User: How does a small helical binder cover a surface where oily side chains lie beside charged lysines and exposed backbone? The target is a phage tail protein from Adlercreutzia, possibly a single domain of it.

Target: MQVHVIHEIDCSVERIDPAVVEAFLDAELSDDPMLADSICAMADAMSAELHPRGVYKLFNPAICTLPPKYTEPAIKLVGTLAVLYGSAAYERMSEAEHTAMAVSTIGTDEEIACLRERLVKSDMDALLFDACLEAMASLAADKLAEAVADDAHERGLHRGSTLETGVEDFPLTMNTTLAFFTQTEKRLGLTAAEDGTPSDRWSTWGVIGLYNETQKKRRGCAYCHNVRTCTIRKIGMTCHGRRTRKKAKSTSAQ

Starting binder: EKLTKEEKEEEAEEIKAELKFGAKYLLKGGPLTDFDIIDLAFVYKRFIEIGQSKEDFFEALQESFPDEKGFSKEIFEKILEAAEKL

Here is the predicted structure of the unmutated complex.
């Protein structure tokens, strides 16, 4: 069991690629020959004052199927009181060696509102500012995922894609659990309401599995001949070695 | 793992906070089930492994579970028994 370290990550990039920002703009704007220069000017001004940052913490997932406490299969994070709900989390984490809780932000809504008042002087500025916010938030989440990938590599593991709360059937209310276990208020200045609504819009909240690439054999409690009597399974966990059903997963890293 | 004295004290406070968070949000009302006791036994092992006492864990449980939740010395003994089997 890991006695654990919350990793605080600088999620800044040296220079925002205008092509990333253009992905958030209407196609009609892409014909402007000055667009890239305008994007760079806005992005540089915003990057000088915003401090993209993130946190992650590793956990040990286990399959949890025991009634009456759970009405559906769920993922228990061993050594904690935390449970991940939803079939998306179950499918991704049932084969994972570790689960990372990961949260990133580019700034508070107050900081961004103040910055908007100073930098947005026209309708075009507003479009560029909003597109840069989207790009910065996406790049911050990518930097955090890269840090998780580096940690995975040091362990001989491979990082999966991020499963964001509120996407598929992974509940937004999981944000209260993520906020608590990664200490987002202390470390990032972020909180989550009971319904999972983040205190600040420009934040990304999710979980990331860490995997063994060579797990091609059938694994998991469903294939274990001790499944009905297993003490580890009765407490909502699985044996080491990740005995889970094979499940195809997305290959795109973001 | 190798934690400094300050890191161990910080982890102890995090564990106590987890008990309060769990009592409020994760281990909802009603009697603690056998599964809840096993979950708490894992948390107890973390607390002991960083050099904290079982007496301090008992106190933290009492603070997290008000009298109306029926937390008792008998339940604590069940937690200790479960922890020995982990």
């Amino acid at each position: 069991m890991q006695v654990h370290v919350i990793h605080e990550i600088d999620c800044s990039v040296e220079r925002i690629d205008p092509a990333v920002v253009e992905a958030f703009l209407d196609a009609e704007l892409s014909d402007d020959p000055m667009l890239a220069d305008s994007i760079c000017a806005m992005a540089d001004a915003m990057s000088a004052e915003l401090h993209p940052r993130g946190v992650y913490k590793l956990f040990n997932p286990a399959i949890c199927t025991l009634p009456p406490k759970y009405t559906e299969p769920a993922i228990k994070l061993v050594g904690t009181l935390a449970v991940l709900y939803g079939s998306a989390a179950y499918e991704r984490m049932s084969e994972a060696e570790h689960t990372a809780m990961a949260v990133s932000t580019i700034g508070t809504d107050e900081e961004i509102a103040c910055l908007r008042e100073r930098l947005v002087k026209s309708d075009m500025d507003a479009l560029l500012f909003d597109a840069c916010l989207e790009a910065m938030a996406s790049l911050a989440a990518d930097k955090l995922a890269e840090a998780v990938a580096d940690d995975a590599h040091e362990r001989g593991l491979h990082r999966g894609s991020t499963l964001e709360t509120g996407v598929e059937d992974f509940p937004l209310t999981m944000n209260t659990t993520l906020a608590f276990f990664t200490q987002t208020e202390k470390r990032l200045g972020l909180t989550a309401a009971e319904d999972g609504t983040p205190s600040d819009r420009w934040s990304t909240w999710g979980v990331i599995g860490l995997y063994n690439e060579t797990q091609k054999k059938r694994r998991g409690c469903a294939y274990c001949h001790n499944v009905r009597t297993c003490t580890i399974r009765k407490i909502g966990m699985t044996c080491h070695g990740r005995r889970t059903r094979k499940k195809a997963k997305s290959t795109s890293a973001q | 793992e190798k934690l400094t004295k300050e890191e161990k004290e910080e982890e102890a406070e995090e564990i106590k906070a987890e008990l309060k968070f769990g009592a409020k949000y994760l281990l909802k009302g009603g009697p603690l089930t056998d599964f809840d006791i096993i979950d708490l036994a894992f948390v107890y092992k973390r607390f002991i492994e960083i050099g904290q006492s079982k007496e301090d864990f008992f106190e933290a449980l009492q603070e997290s579970f008000p009298d109306e939740k029926g937390f008792s010395k008998e339940i604590f003994e069940k937690i200790l028994e479960a922890a020995e089997k982990l």

Expert: It has to bury the oily groups while finding partners for the polar ones it covers. Initially, binder helix 1 lies against the target's helical F180 and F181, helix 2 offers aspartates to the target's K69 and K76, and both helices touch L81 in a target loop. All structures and binding changes here come from computation, with nothing measured in a lab.

User: Step 1 mutates the binder with D36E/R46G. What happens?

Expert: Predicted binding is weaker. In helix 2, E36 keeps the salt bridge to target K69, but glycine gives up R46's hydrogen bond to the target's G79 backbone and most of its contact with target M1. The binder shifts, and its F35 leaves target L66. Either mutation could be responsible, and the starting design remains the running best.

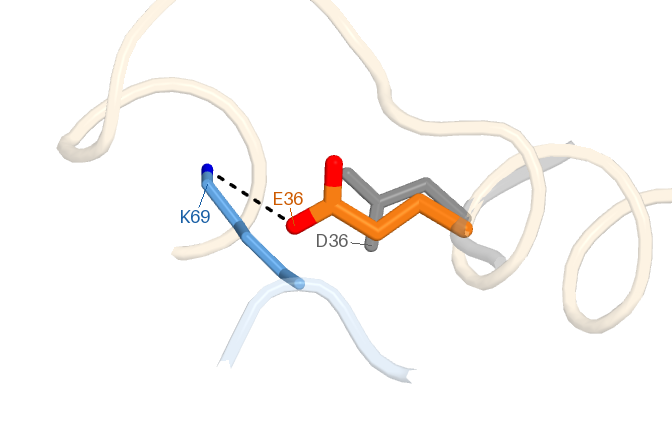
D36E near target K69, with the old binder laid onto the new pose, the old side chain gray, the new one orange and target residues blue. Only one of the repeated predictions is pictured each time, with dashes for its possible hydrogen bonds; some don't hold up in repeat predictions, and the text doesn't count them.

User: Step 2 is I38D/V43H.

Expert: The pair is predicted to weaken binding greatly, and no reliable pose emerges. In helix 2, V43 rests on target L81, while I38 has no consistent target contact. Polar replacements might spoil that hydrophobic contact or the binder's own packing.

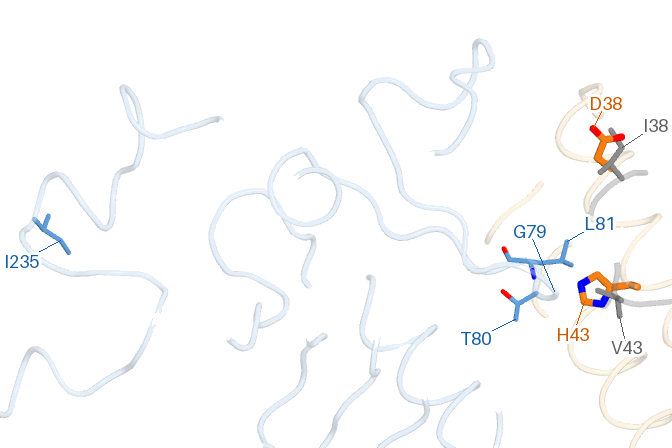
V43H and I38D, with target G79, T80, L81 and I235.

User: What does T33S do in step 3?

Expert: It is predicted to weaken binding. This binder loop threonine has no lasting target contact, and serine only grazes target K69. As the pose shifts, the binder's L26 backbone gains a hydrogen bond to K69 and its D36 a salt bridge to target K76, so the contacts don't explain the decline.

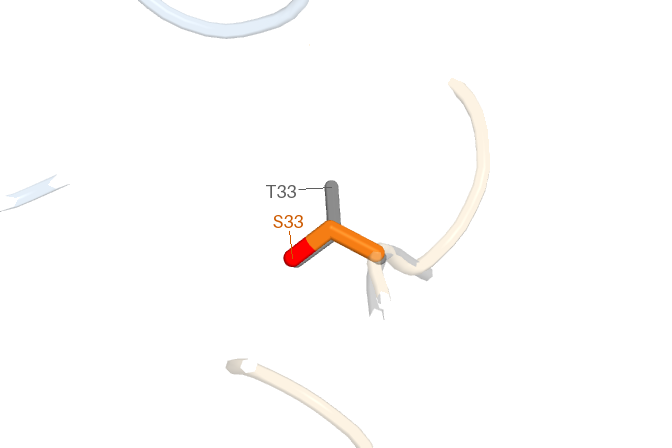
T33S, with the old binder laid onto the new pose and no target residue close enough to draw.

User: Step 4 brings E14F/V43L.

Expert: Predicted binding is stronger, making this the running best. In helix 1, a glutamate that only brushes target Q183 becomes a ring lying against target F180 and F181. L43 stays on target L81, as valine did. The pose moves, bringing binder L26 and T33 to target K69, and binder F35 to target K76. More buried hydrophobic surface is a plausible reason, though neither mutation can take sole credit.

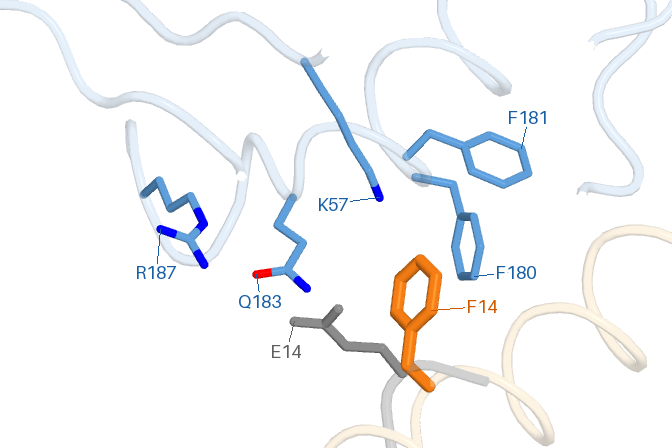
E14F, with target K57, F180, F181, Q183 and R187.

User: And A17R/E18D in step 5?

Expert: Predicted binding is much weaker, with no dependable pose. In helix 1, the small A17 sits against target F180. E18 nestles among target T80, L81, F180 and F181 and hydrogen-bonds to the L81 backbone. Arginine may crowd the first spot, and the shorter aspartate may fall short in the second.

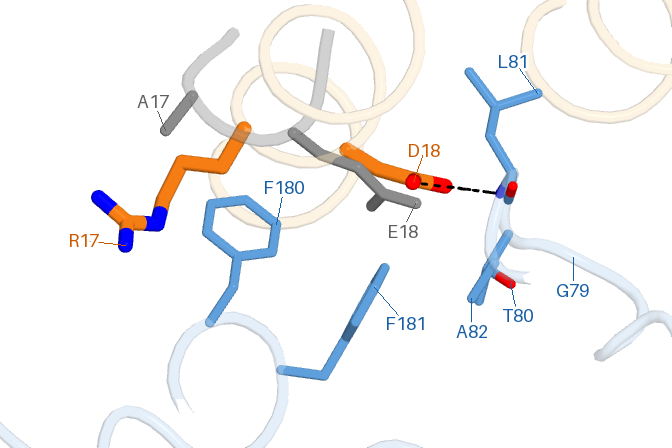
E18D and A17R, with target T80, L81, F180 and F181.

User: Step 6 tries two tyrosines, E18Y/R46Y.

Expert: These are predicted to weaken binding sharply. Y18 retains the glutamate's contacts, hydrogen bond included, and adds target M1. Position 46 trades a glancing contact with target G79 for equally faint ones with target Q2 and H4. However, the binder shifts: its F14 and F21 leave target F181, and its L26 loses the bond to target K69. The bulky ring at 18 may be displacing its neighbours.

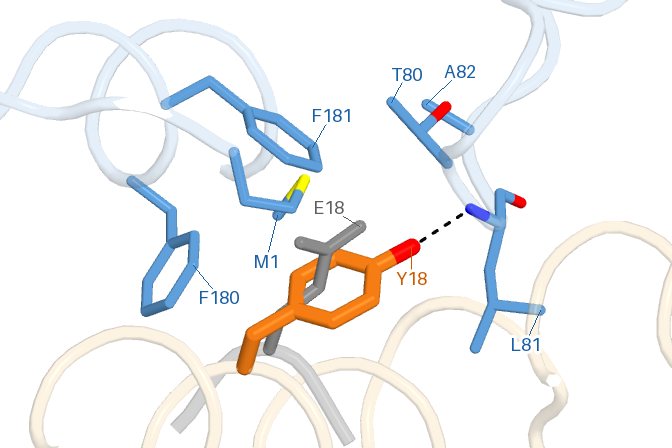
E18Y, with target M1, T80, L81, F180 and F181.

User: Step 7 combines E18D with D34I.

Expert: Predicted binding is far weaker, and the binder's placement is uncertain. D34, in helix 2, has no regular target partner, whereas E18 reaches the target's L81 backbone. E18D fares this way with two different companions, which suggests, without proving, that glutamate's extra carbon matters.

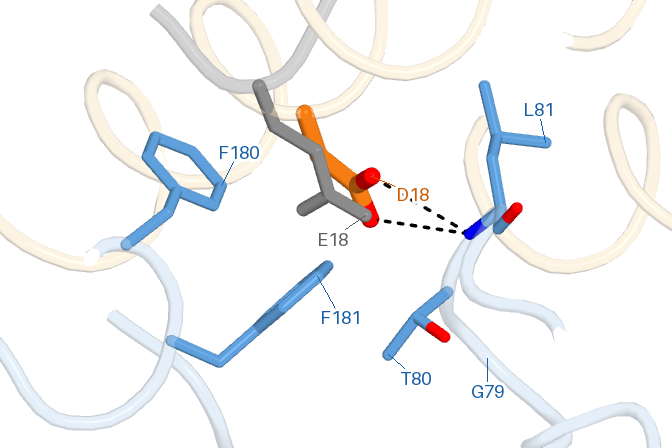
E18D, with target G79, T80, L81, F180 and F181.

User: How does F21I/L40K fare in step 8?

Expert: It is predicted to weaken binding severely, leaving no trustworthy pose. Binder F21, in helix 1, spans target T176, T177, F180 and F181, and binder L40, in helix 2, leans on target L81. Isoleucine probably covers less of that helix face, and lysine would put a charge beside an oily side chain.

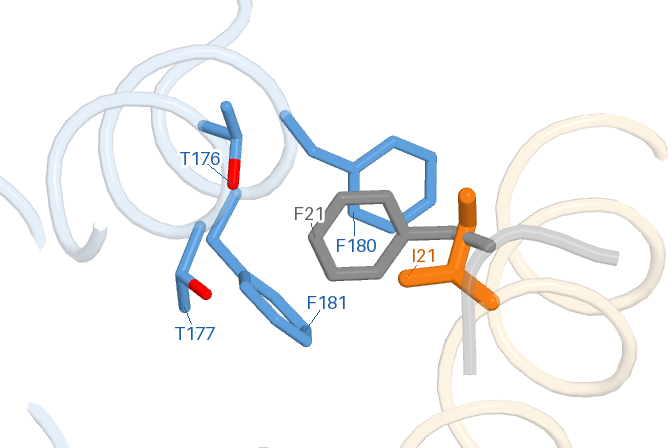
F21I, with target T176, T177, F180 and F181.

User: Step 9 is F14W/K24Y, both in helix 1.

Expert: Predicted binding becomes much weaker. W14 still lies on target F180 and F181 and also reaches Q183, while Y24 replaces lysine's salt bridge to target E194 with a hydrogen bond. The lost charge pair or the larger ring could cost something, but these modest contact changes hardly explain so large a drop.

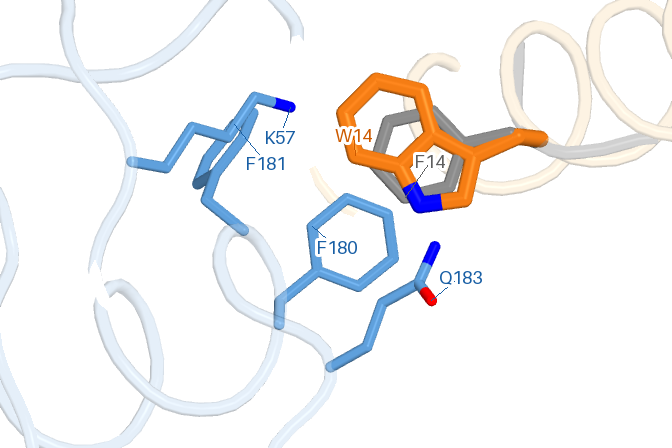
F14W, with target K57, F180, F181 and Q183.

User: What about D36N/L40F in step 10?

Expert: Predicted binding is about the same, so the step 4 design stays the running best. Neutral N36 loses the salt bridges to target K69 and K76, and binder L26 and T33 also let go of K69. F40 takes over leucine's contact with target L81. Either those bridges contribute little, or the larger hydrophobe compensates.

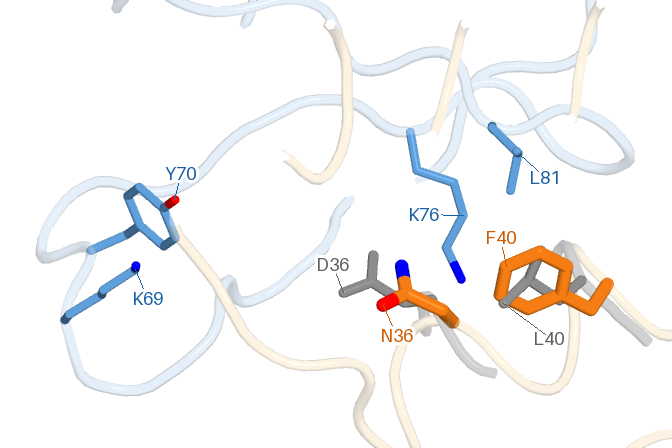
D36N and L40F, with target K69, Y70, K76 and L81.

User: Step 11 makes E18M/D39H.

Expert: Here predicted binding is far weaker, and no credible pose is found. Methionine's side chain cannot reproduce E18's hydrogen bond to the target's L81 backbone. In helix 2, D39 pairs with target K76, touches T80 and bonds to the G79 backbone, and histidine removes its negative charge. Two polar anchors are probably disturbed at once.

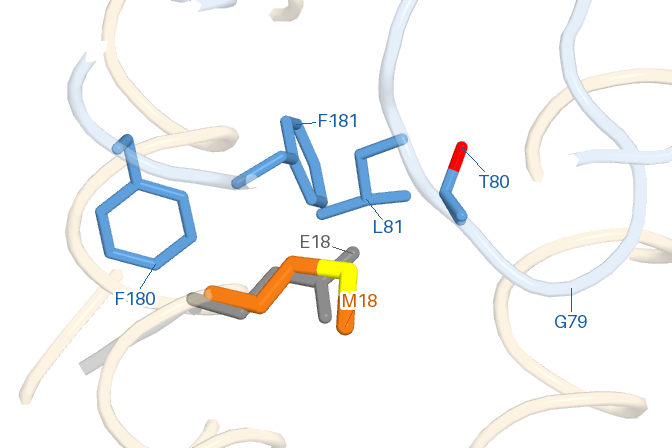
E18M, with target G79, T80, L81, F180 and F181.

User: Step 12 changes the binder's loop with K28R/L32P.

Expert: This is predicted to strengthen binding, and both mutations join the running best. K28 has no stable target partner, but R28 forms a salt bridge with target E72 and lies against target Y85. P32, like leucine, just skims target K69. Binder Y25 gains a hydrogen bond to target E194, and binder L26 moves its backbone bond from K69 to Y85. Arginine's broad, flat tip may help, as may proline stiffening the loop.

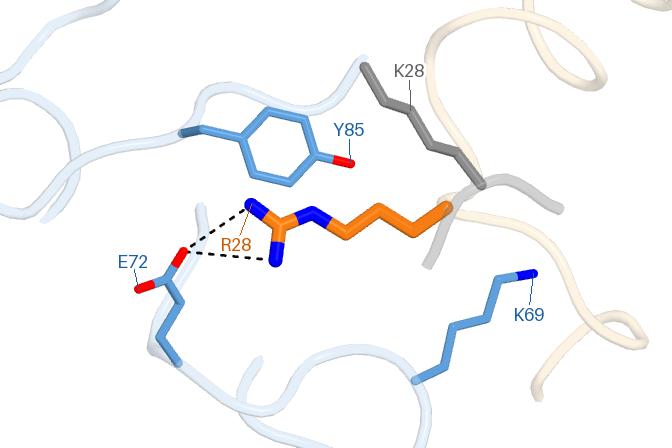
K28R, with target K69, E72 and Y85.

User: Step 13 is Y25D alone.

Expert: Predicted binding is stronger, and D25 is carried forward. This helix 1 position exchanges tyrosine's hydrogen bond to target E194 for one to target Y85. Binder L26 returns its backbone bond to target K69 and leaves target A82 and F181. The gain belongs to this one mutation, perhaps because a short hydrogen-bond acceptor fits well beside Y85.

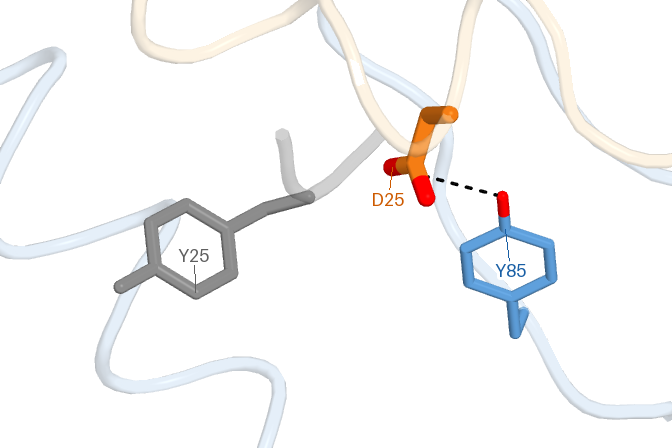
Y25D near target Y85, with the old binder laid onto the new pose.

User: Step 14 tests L26D/R28I.

Expert: Together they are predicted to weaken binding. D26 keeps the backbone bond to target K69 but loses leucine's packing against target L81. R28 by now only brushes target K69 and Y85, and I28 makes similarly light contact with K69 and L81. Binder D25, D36 and L40 also lose their holds on target Y85, K69 and L81, respectively. A charge probably suits L81 poorly.

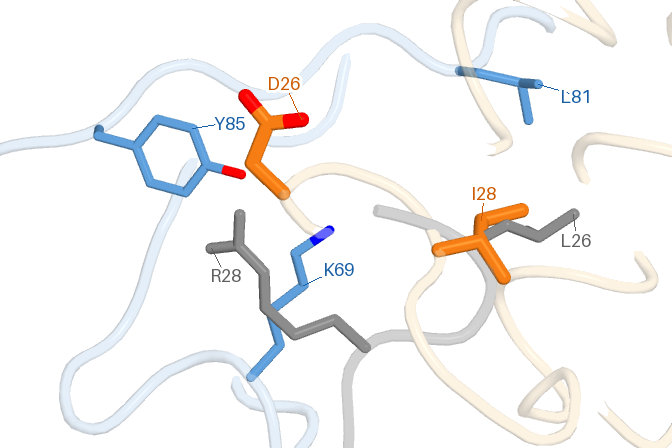
L26D and R28I near target K69, L81 and Y85, with the old binder laid onto the new pose.

User: And P32K/L43R in step 15?

Expert: Predicted binding is much weaker. K32 loses proline's faint contact with target K69, and R43 leaves target L81 to bond with the target's G79 backbone. The bonds from binder D25 to target Y85 and binder D36 to target K69 also go. Together with V43H, this hints that position 43 prefers a hydrophobe, although neither mutation is tested alone.

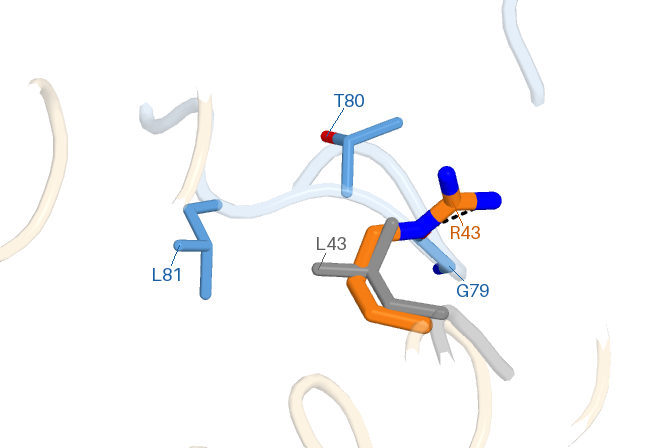
L43R, with target G79, T80 and L81.

User: Step 16 is F14E/F35M.

Expert: Predicted binding is essentially unchanged, and the step 13 design remains the running best. E14 gives up the ring's packing on target F180 and F181 but hydrogen-bonds to Q183. In helix 2, M35 keeps target K76 and swaps L66 for C64. Unless methionine is compensating, the ring at 14 matters less than step 4 suggests.

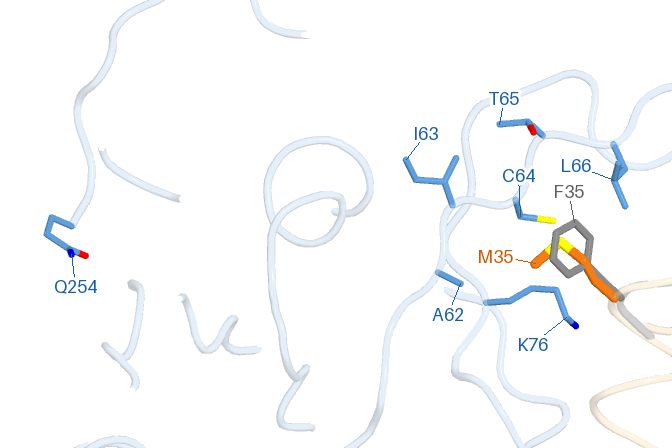
F35M, with target C64, L66 and K76.

User: Step 17 pairs F14E with F42I.

Expert: This combination is predicted to weaken binding. E14 now merely grazes target F180 and Q183. In helix 2, I42 keeps phenylalanine's contact with target G79 but loses target M1. Comparison with step 16 casts suspicion on the smaller side chain at 42, though E14 also lacks its hydrogen bond here.

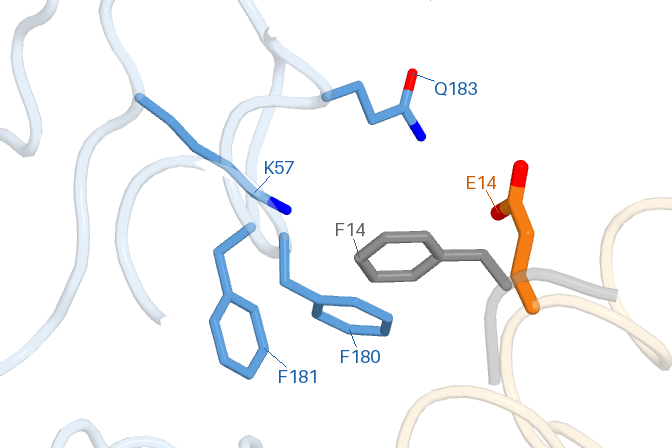
F14E, with target K57, F180, F181 and Q183.

User: What does L26V/T33S do in step 18?

Expert: Predicted binding is stronger, and both mutations are kept. V26 preserves the packing on target L81 and the backbone bond to target K69, while position 33 moves from target L66 to K69. The binder's R28 backbone also bonds to K69, and its F35 reaches target C64. Smaller side chains may let the loop settle around that lysine. T33S alone is unfavorable in step 3, so its effect may depend on its surroundings, or valine may supply the gain.

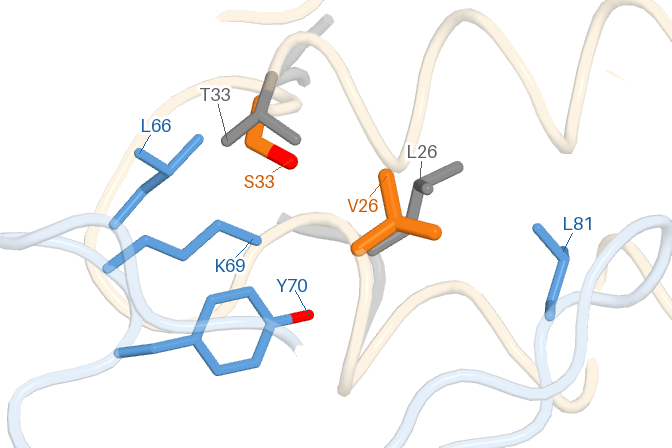
L26V and T33S, with target L66, K69, Y70 and L81.

User: Which design is best overall, and what does this target want?

Expert: The step 18 design is best, carrying E14F/Y25D/L26V/K28R/L32P/T33S/V43L. Its interface is confidently modelled, and predicted binding is far stronger than at the start.

Final binder: EKLTKEEKEEEAEFIKAELKFGAKDVLRGGPPSDFDIIDLAFLYKRFIEIGQSKEDFFEALQESFPDEKGFSKEIFEKILEAAEKL

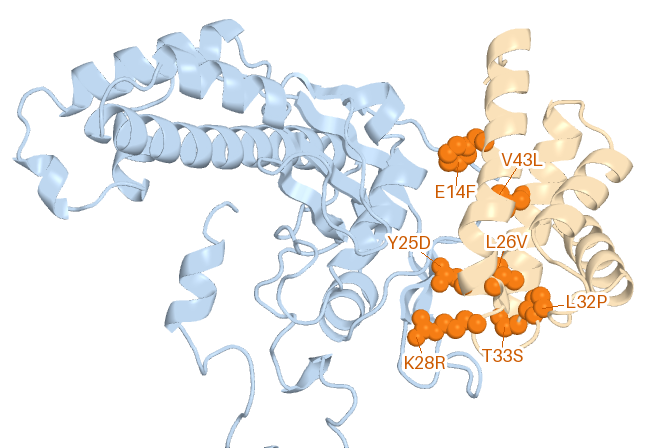
The final complex, with the target pale blue, the binder pale orange and side chains that differ from the start as orange spheres.

Most mutations come in pairs, so individual preferences are inferences. Against target F180 and F181, the predictions favor binder F21, a small A17 and E18, which also bonds to the target's L81 backbone. Every design that replaces E18 has much weaker predicted binding. Position 14 accepts phenylalanine, though glutamate can serve.

Around target L81, they favor hydrophobes at binder positions 26, 40 and 43, with F42 beside target G79. The polar edge suits binder D25 and R28 at target Y85, D39 at target K76, and backbone hydrogen bonds from positions 25, 26 and 28 to target K69. Binder D36 seems more negotiable.

The predictions argue against charged side chains in the hydrophobic positions around L81, against shortening, enlarging or neutralizing E18, and against assuming that bigger rings or extra contacts make a better fit.